The starting design was an antibody Fv modelled against an acyl carrier protein from Gilliamella, with its loops set mainly against the target's helices. Computation, not experiment, supplied all the structures and binding outcomes described here.

Target: MTNVKNIKNEIVSLLVNNYGIDNENLTNGVTFQQLGIDSIVILDIHFDIEQKFEIDIPEGDINVQQNLTDLVCYLENRNK

Starting design: VH: EVQLVESGGGLVKPGGSLKLSCTASGFTFSSYYMSWVRQTPEKRLEWVAFINPRGILTYYPDTVKGRFTISRDNAENTLYLQMSSLKSEDTAIYYCARFDFTLFDYWGLGTTLTVSS VL: DIQMTQSPSSLSASLGGRVTITCKASQDIGDLLAWYQHKPGKGPRLLIHYADELQPGIPSRFSGSGSGRDYSFSISNLEPEDVATYYCLQYLSRISFGAGTKLELK

Here is the predicted structure of the unmutated complex.
């Protein structure tokens, strides 16, 4: 079972450690596209999240126009 | 059981090159992120390379960037570390490690690289 | 970068005793803290993740605690097979290890 704090920390850990994103660049309002994540990499991130949280996420629900806050909020609502 | 077996270590002069191999068994190798982690003579642990399951995304700390290349052959269940421009501070035991999301959950026995004149 | 300050660097304790090792992070790491055991001639072994969650098959005499920046690892009822070097690892950002604690038995 994962709480709100755990989801954010796990997503930060994934993006930084598995995708090499600088933690200082994961501020509110900076989109994944602005971080340099393209449509191919976002699909890898989508798959990793599905595997980590053991859920099915419809295609497009995770996309490059989102920022960290958007993604965390989305995942919190699916855990309910 | 998960097994990771490193090989290819040895004695190399400064500026030299060496390629390490790690053979994996007991799990679906192509599904996992893999890493090389080294232990220095001072017993410190440092990650040195990371590769995603498909072998497309790699990254390195600044200390080895440009000198080390991680690669994988998923058909052979083998992980590689090509090292060049070796320095004395690269002397270490090199471990192959399986990365389950954000943690190293299985490690090999290590292979020793010594860089000295 | 997140610095992990592990102490002490070495320990000596008696069979059946208890030891405690600490790690302090240079910033809040949100419980993304692991403990590893490393014996010569073997690869490191993951004992604890998420600060206090034991891996399957790890004896309950190993335990972890802490939050924020301050974390502790303890072994109770020390046994001969516990002779090893122990490392903390933070995995919030750019994975980094503590310097290690060498445990010896008297």
């Amino acid at each position: 079972m994962t709480n709100v704090k755990n989801i954010k920390n796990e997503i930060v850990s994934l993006l930084v450690n598995n995708y090499g994103i600088d933690n200082e660049n994961l501020t509110n309002g900076v989109t994944f596209q602005q971080l340099g994540i393209d449509s191919i990499v976002i699909l890898d991130i989508h798959f990793d999240i599905e595997q980590k949280f053991e859920i099915d996420i419809p295609e497009g629900d995770i996309n490059v126009q989102q920022n960290l806050t958007d993604l965390v909020c989305y995942l919190e609502n699916r855990n309910k | 059981e998960v097994q990771l077996v490193e090989s290819g270590g040895g004695l190399v002069k400064p500026g030299g090159s060496l390629k390490l191999s790690c053979t994996a068994s007991g799990f679906t190798f192509s599904s996992y992120y893999m890493s090389w982690v080294r232990q220095t003579p001072e017993k410190r642990l440092e990650w040195v390379a990371f590769i995603n399951p498909r072998g497309i995304l790699t990254y390195y700390p600044d200390t080895v960037k440009g000198r080390f290349t991680i690669s994988r052959d998923n058909a052979e269940n083998t992980l590689y570390l090509q090292m060049s421009s070796l320095k004395s501070e690269d002397t270490a035991i090199y471990y192959c490690a399986r990365f389950d999301f954000t943690l190293f959950d299985y490690w090999g026995l290590g292979t020793t690289l010594t860089v000295s004149s | 970068d997140i610095q992990m300050t592990q102490s002490p660097s070495s320990l000596s304790a008696s069979l059946g005793g208890r030891v405690t090792i600490t790690c302090k992070a240079s910033q809040d790491i949100g419980d993304l803290l692991a403990w590893y055991q490393h014996k010569p001639g073997k690869g490191p072994r993951l004992l604890i993740h998420y600060a206090d969650e034991l891996q399957p098959g790890i004896p309950s005499r190993f335990s972890g605690s802490g939050s924020g920046r301050d974390y502790s690892f303890s072994i109770s009822n020390l046994e001969p097979e516990d002779v090893a070097t122990y490392y903390c690892l933070q995995y919030l950002s750019r994975i980094s290890f503590g310097a290690g604690t060498k445990l010896e038995l008297k």

H: marks heavy-chain residues and L: light-chain residues, while target residues have no prefix. Numbering runs sequentially along each chain.

CDR-L3 lay along the helix bearing V12, S13 and N17, making hydrogen bonds through its backbone, and CDR-L1 met N9. CDR-H3 touched S13, N18, Q51 and K52. H:Y33 reached N18, Y19 and D48, while CDR-H2 covered N17 to G20 and extended to D44.

The first mutant, H:R54Y, was expected to weaken binding. The arginine in CDR-H2 had formed a salt bridge with D44, which a neutral tyrosine cannot do. The mutant had no reliably modelled placement, so the lost charge pair is only a likely explanation. The starting design was kept.

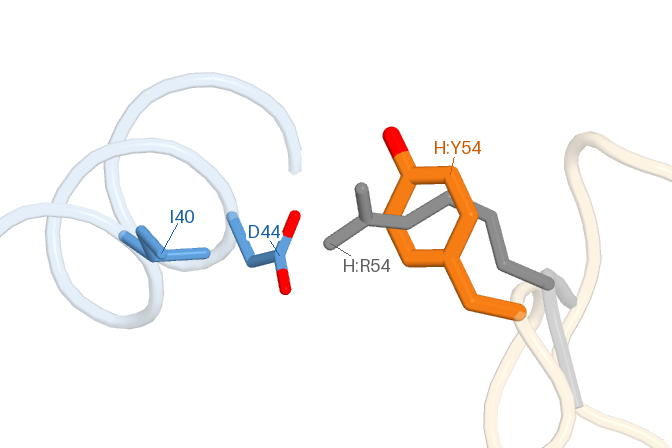
H:R54Y near I40 and D44, with the old side chain gray, the new one orange and target residues blue. Throughout, dashed lines are the polar contacts of just the one model drawn; the text goes by what most predictions agree on, which may be fewer bonds.

With L:L92G, predicted affinity rose above that of the starting design. This CDR-L3 leucine had rested on V12, whereas glycine only grazed V12 and S13. The backbone hydrogen bond to N17 passed from L:R94 to L:S93, H:F99 gained contact with N17, and H:F101 with L14. Removing the side chain may have let the loops settle more comfortably. The change was carried forward.

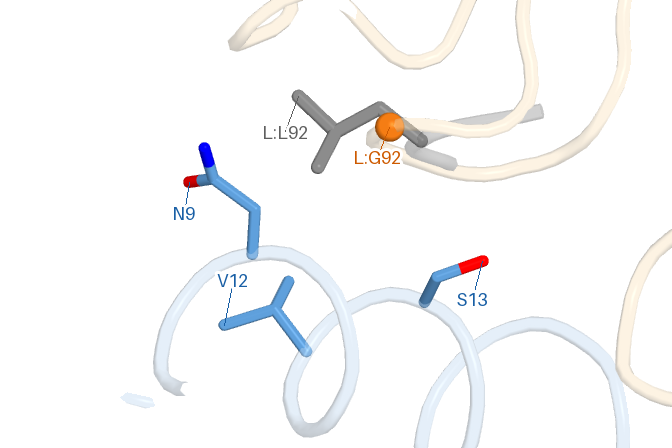
L:L92G with target residues N9, V12 and S13.

Carrying L:I95T, the binder was essentially unchanged in predicted binding from the best design so far. Threonine kept the CDR-L3 backbone hydrogen bond to N17 but lost isoleucine's packing against it, and H:Y59 lost contact with N18. The backbone seemed to matter more than the side chain here. Isoleucine stayed.

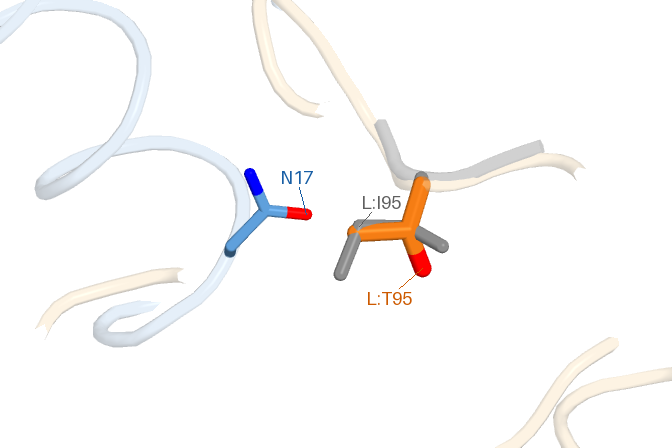
L:I95T beside target residue N17.

The H:F99N mutant was predicted to gain a great deal of affinity. The CDR-H3 phenylalanine had lain against N17 and N18, yet asparagine made no lasting target contact. Instead, H:T102 and the backbone of H:F101 formed hydrogen bonds to N18. H:T102 also shifted its packing from S13 to N17, which L:I95 ceased to pack against. The bulky ring had perhaps kept polar partners away from the target's asparagines. This became the best design so far.

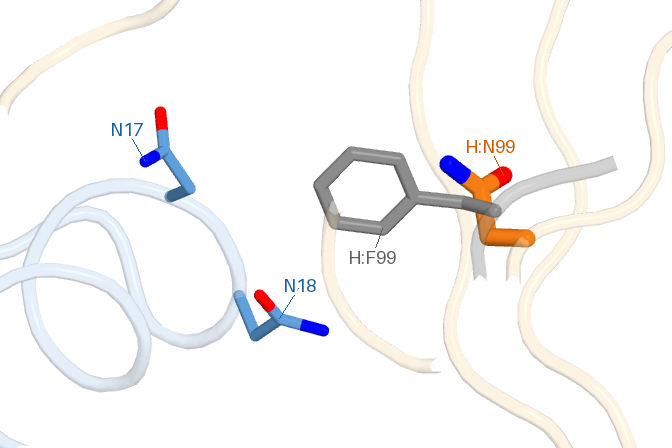
H:F99N with target residues N17 and N18.

L:Y91H was expected to weaken binding sharply. Histidine preserved this CDR-L3 position's backbone hydrogen bond to S13. However, H:F101 and H:T102 lost their hydrogen bonds to N18, and H:T102 bonded to S13 instead. In this design, the tyrosine may have helped position CDR-H3. The change was set aside.

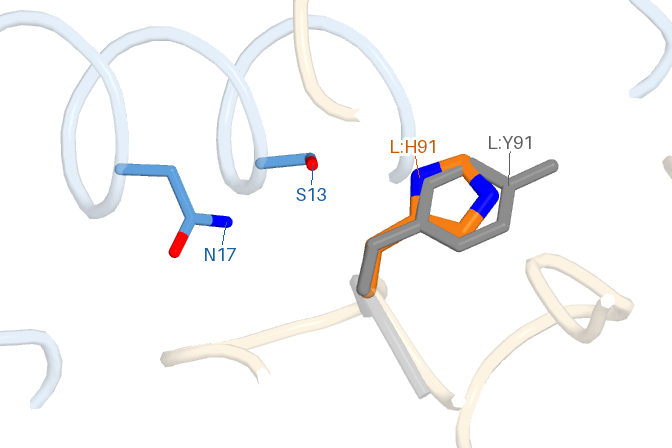
L:Y91H with target residues S13 and N17.

The modelled affinity of the L:Y91Q mutant sank below that of the best design so far. The backbone bond to S13 again survived, and the same CDR-H3 bonds to N18 again disappeared, although L:L32 gained contact with E10. This supported an indirect role for the tyrosine at this stage, and it was retained.

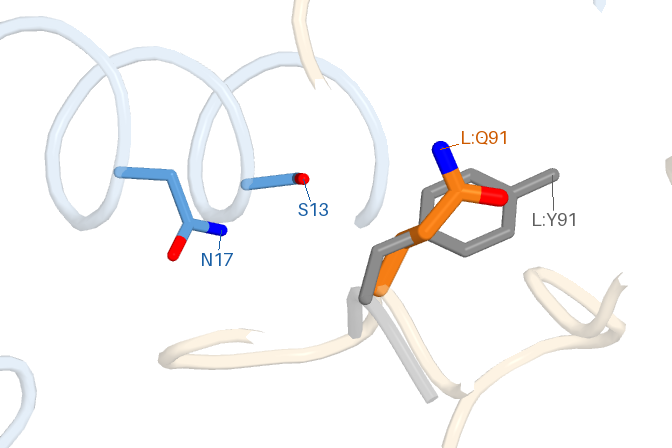
L:Y91Q with target residues S13 and N17.

With H:Y33K, the binder was improved in computed binding. The CDR-H1 tyrosine had packed against N18 and D48 and hydrogen-bonded to Y19 and D48. Lysine still lay against N18, now hydrogen-bonding to it, and formed a salt bridge with D48. A flexible, positive side chain plausibly suited this pairing of amide and carboxylate. H:F101 lost its backbone bond to N18 and its contact with Q51, while H:T102 moved from N17 onto S13 and L14, hydrogen-bonding to S13. The lysine was carried forward.

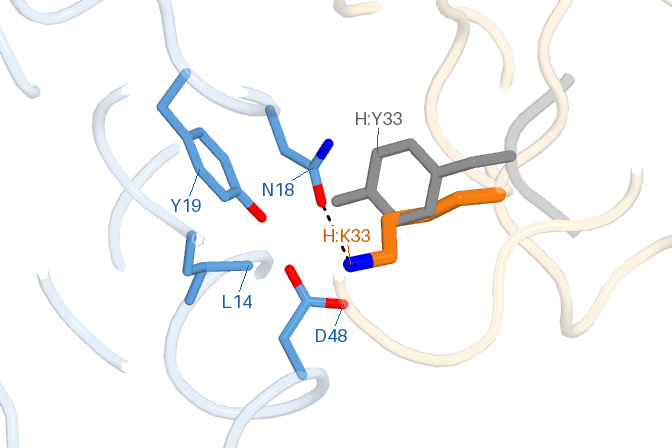
H:Y33K among target residues L14, N18, Y19 and D48.

The mutant combining H:F101H and L:R94P was predicted to lose affinity. Phenylalanine in CDR-H3 had spanned E10, L14, D48 and K52, whereas the smaller, more polar histidine touched only Q51 and K52. In CDR-L3, proline kept arginine's contact with V16 but lost its salt bridge with D22. H:T102 also lost its bond to S13 and its contact with L14, though the L:Y91 backbone gained a bond to N17. Either change could have been responsible, and neither was kept.

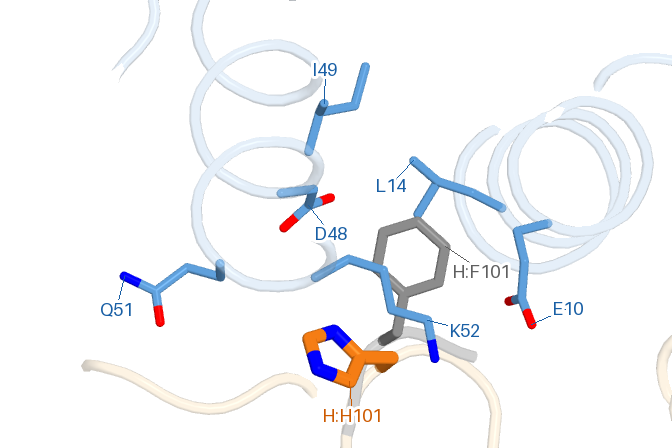
H:F101H with target residues E10, L14, D48, I49, Q51 and K52.

L:R94K was expected to leave binding about as it was. Lysine merely brushed V16 and N17, giving up the V16 packing and the D22 salt bridge, and L:Y50 lost a hydrogen bond to K52. Those contacts apparently contributed little, a reminder that salt bridges differ in value. Arginine remained.

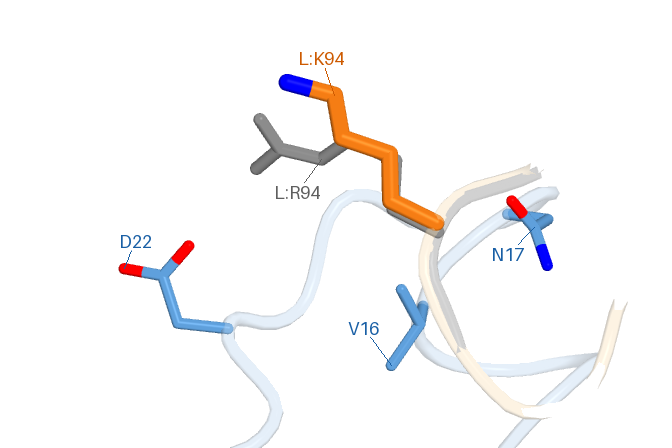
L:R94K near target residues V16, N17 and D22.

The predicted affinity of L:I95A stayed roughly level with that of the best design so far. Isoleucine was by now packing against N17 again, and alanine lost that contact while keeping the backbone hydrogen bond. As with threonine, the main chain seemed to suffice. The change was not adopted.

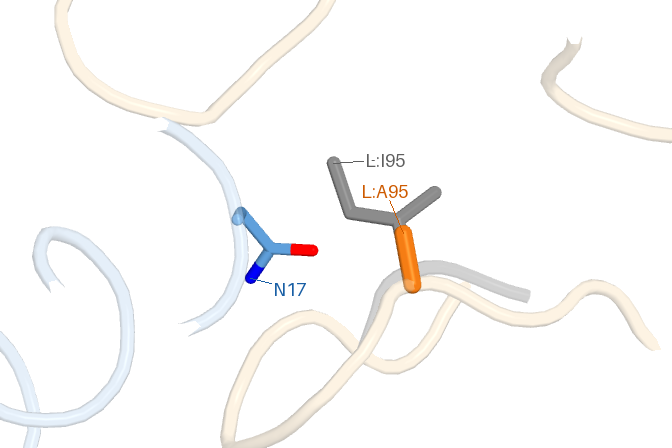
L:I95A beside target residue N17.

Carrying H:T102G and L:I95G together, the binder was severely impaired in predicted binding. Threonine had hydrogen-bonded to S13 and packed against S13 and L14, but glycine only skimmed N17 and N18. L:G95 kept the backbone bond to N17 without the packing. The bonds from H:K33 to N18 and L:Y50 to K52 vanished, while the L:Y91 backbone gained one to N17. Since position 95 had tolerated alanine, the missing threonine was the likelier cause, but glycine could have loosened either loop. Both changes were dropped.

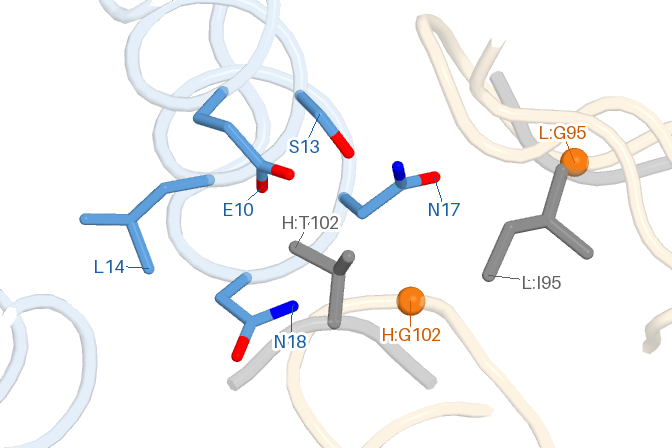
H:T102G and L:I95G with target residues E10, S13, L14, N17 and N18.

The H:N52T mutant was computed to lose affinity. Both side chains at this CDR-H2 position made only glancing contact with D44, so local contacts did not explain the result. Elsewhere, H:R54 gained a hydrogen bond to the I40 backbone and the L:G30 backbone one to N9, while the links from L:Y50 to K52 and L:R94 to D22 broke. Asparagine was kept.

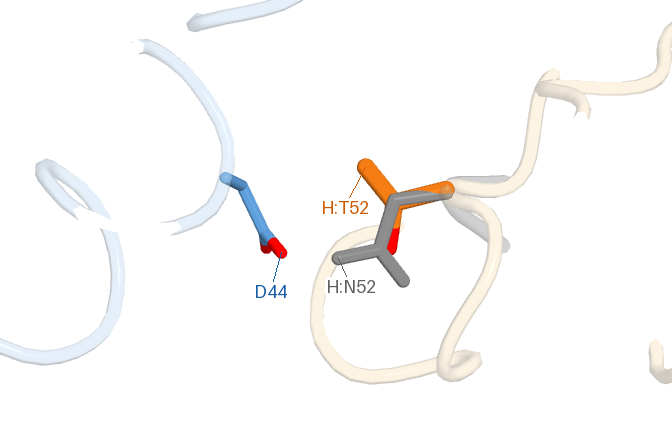
H:N52T near target residue D44.

H:T102R was expected to weaken binding. Arginine preserved threonine's contacts with S13 and L14 and added a salt bridge with E10. It also brought positive charge close to K52, and L:L32 lost contact with E10. Repulsion and extra bulk may have outweighed the new charge pair, so threonine stayed.

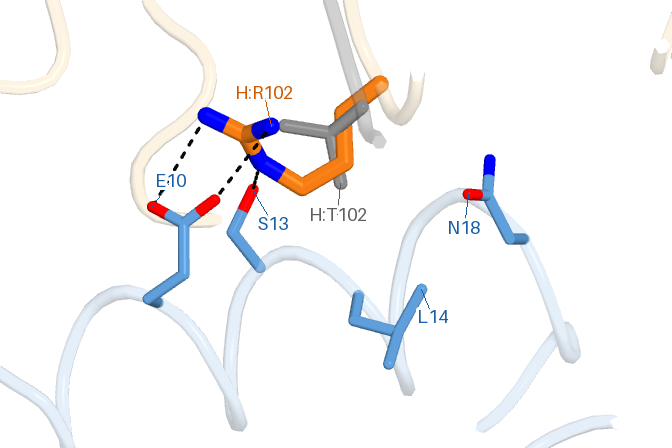
H:T102R among target residues E10, S13, L14 and N18.

For L:L32G, modelled affinity fell below that of the best design so far. The CDR-L1 leucine had covered N9 and E10, while glycine scarcely reached N9. L:E53 gained contact with K5, but the links from L:Y50 to K52 and L:R94 to D22 were lost. The leucine probably supplied useful packing, and it was retained.

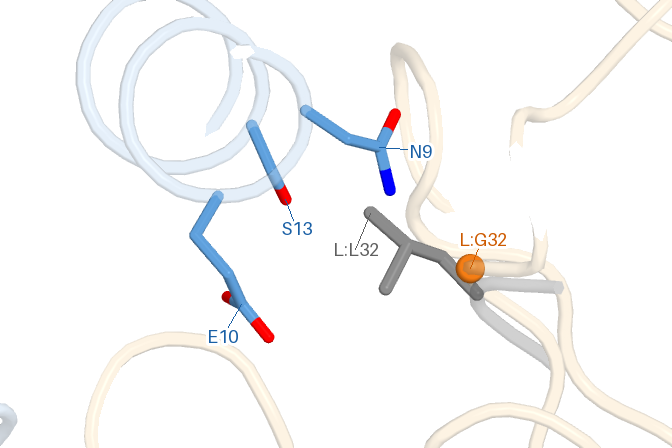
L:L32G with target residues N9, E10 and S13.

With H:F50P, the binder was impaired in computed binding. The CDR-H2 phenylalanine had rested against N18, whereas proline hardly touched N17 or N18. H:Y59 gained packing and a hydrogen bond at N17, and L:Y50 lost its bond to K52. Losing the ring, or constraining the backbone with proline, could explain the decline. The change was discarded.

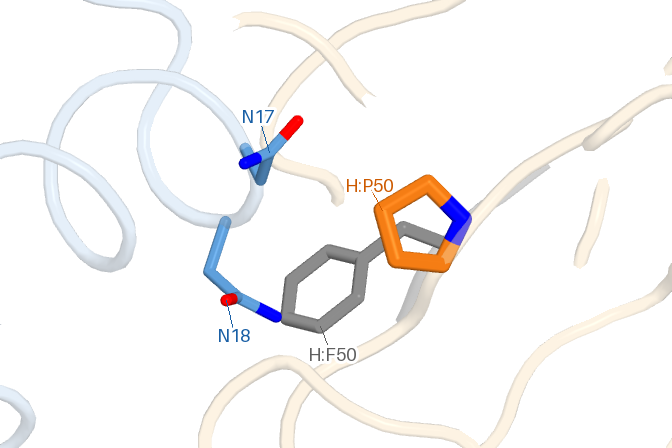
H:F50P near target residues N17 and N18.

The mutant pairing H:I56H with L:Y91H was predicted to gain affinity. Isoleucine in CDR-H2 had made no persistent target contact, but histidine hydrogen-bonded to D44. L:H91 kept the backbone bond to S13. The new D44 bond was an attractive explanation, since L:Y91H alone had fared badly. However, that test preceded H:Y33K and the rearrangement around N18, so credit could not be assigned to either change. Both were carried forward.

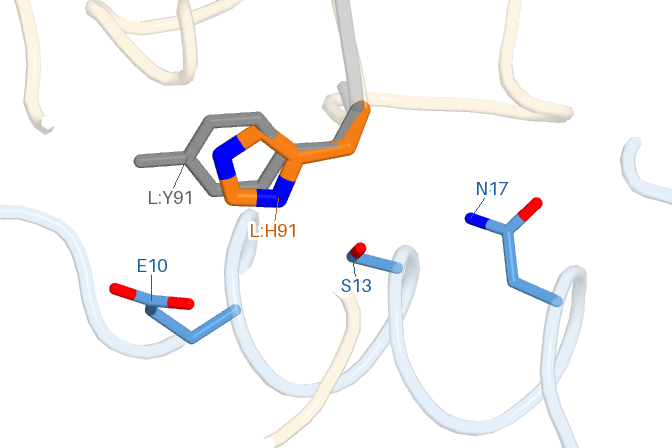
L:Y91H with target residues E10, S13 and N17.

L:Q55E was expected to leave binding much the same. Neither glutamine nor glutamate at this CDR-L2 position held any contact with the target, so the added charge presumably had little to act on. Glutamine stayed.

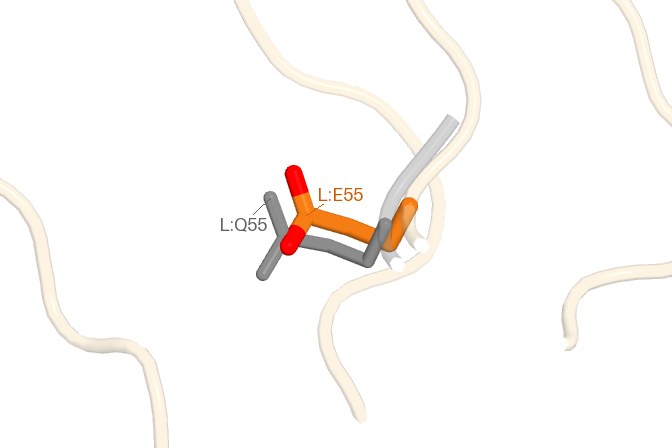
L:Q55E, with no target residue near enough to be drawn.

The best design overall carried H:Y33K, H:I56H, H:F99N, L:Y91H and L:L92G. It was predicted to bind far better than the starting design, with a confidently modelled interface.

Final design: VH: EVQLVESGGGLVKPGGSLKLSCTASGFTFSSYKMSWVRQTPEKRLEWVAFINPRGHLTYYPDTVKGRFTISRDNAENTLYLQMSSLKSEDTAIYYCARNDFTLFDYWGLGTTLTVSS VL: DIQMTQSPSSLSASLGGRVTITCKASQDIGDLLAWYQHKPGKGPRLLIHYADELQPGIPSRFSGSGSGRDYSFSISNLEPEDVATYYCLQHGSRISFGAGTKLELK

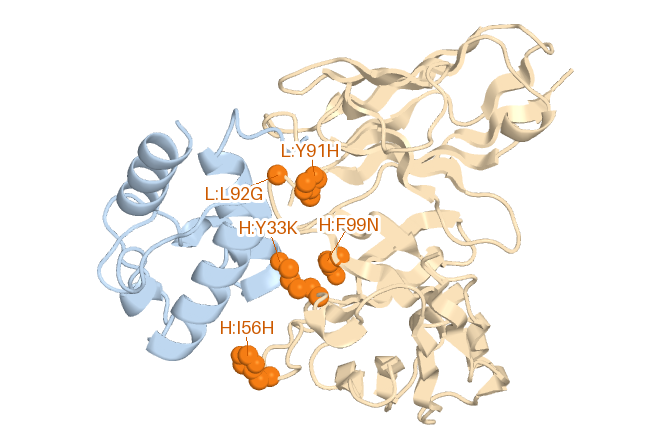
The whole final complex, with the target pale blue, the binder pale orange and side chains that differ from the start as orange spheres.

For this target, the predictions favored positive side chains facing the helical aspartates: lysine at H:33 for D48 and arginine at H:54 for D44, where histidine at H:56 added a hydrogen bond. Around S13, N17 and N18, they favored hydrogen bonds from the CDR-L3 backbone and a compact threonine at H:102, with glycine at L:92 and asparagine at H:99 apparently leaving room. Hydrophobic packing appeared useful from L:L32 on N9 and E10, from H:F50 on N18 and, less certainly, from H:F101 across E10, L14, D48 and K52.

L:55, L:94 and L:95 tolerated the single changes tried, while the choice at L:91 seemed to depend on the rest of the design. The predictions argued against stripping away those packing side chains, restoring hydrophobic bulk at L:92 or H:99, putting threonine at H:52, or reaching for E10 with a long positive side chain that also approaches K52.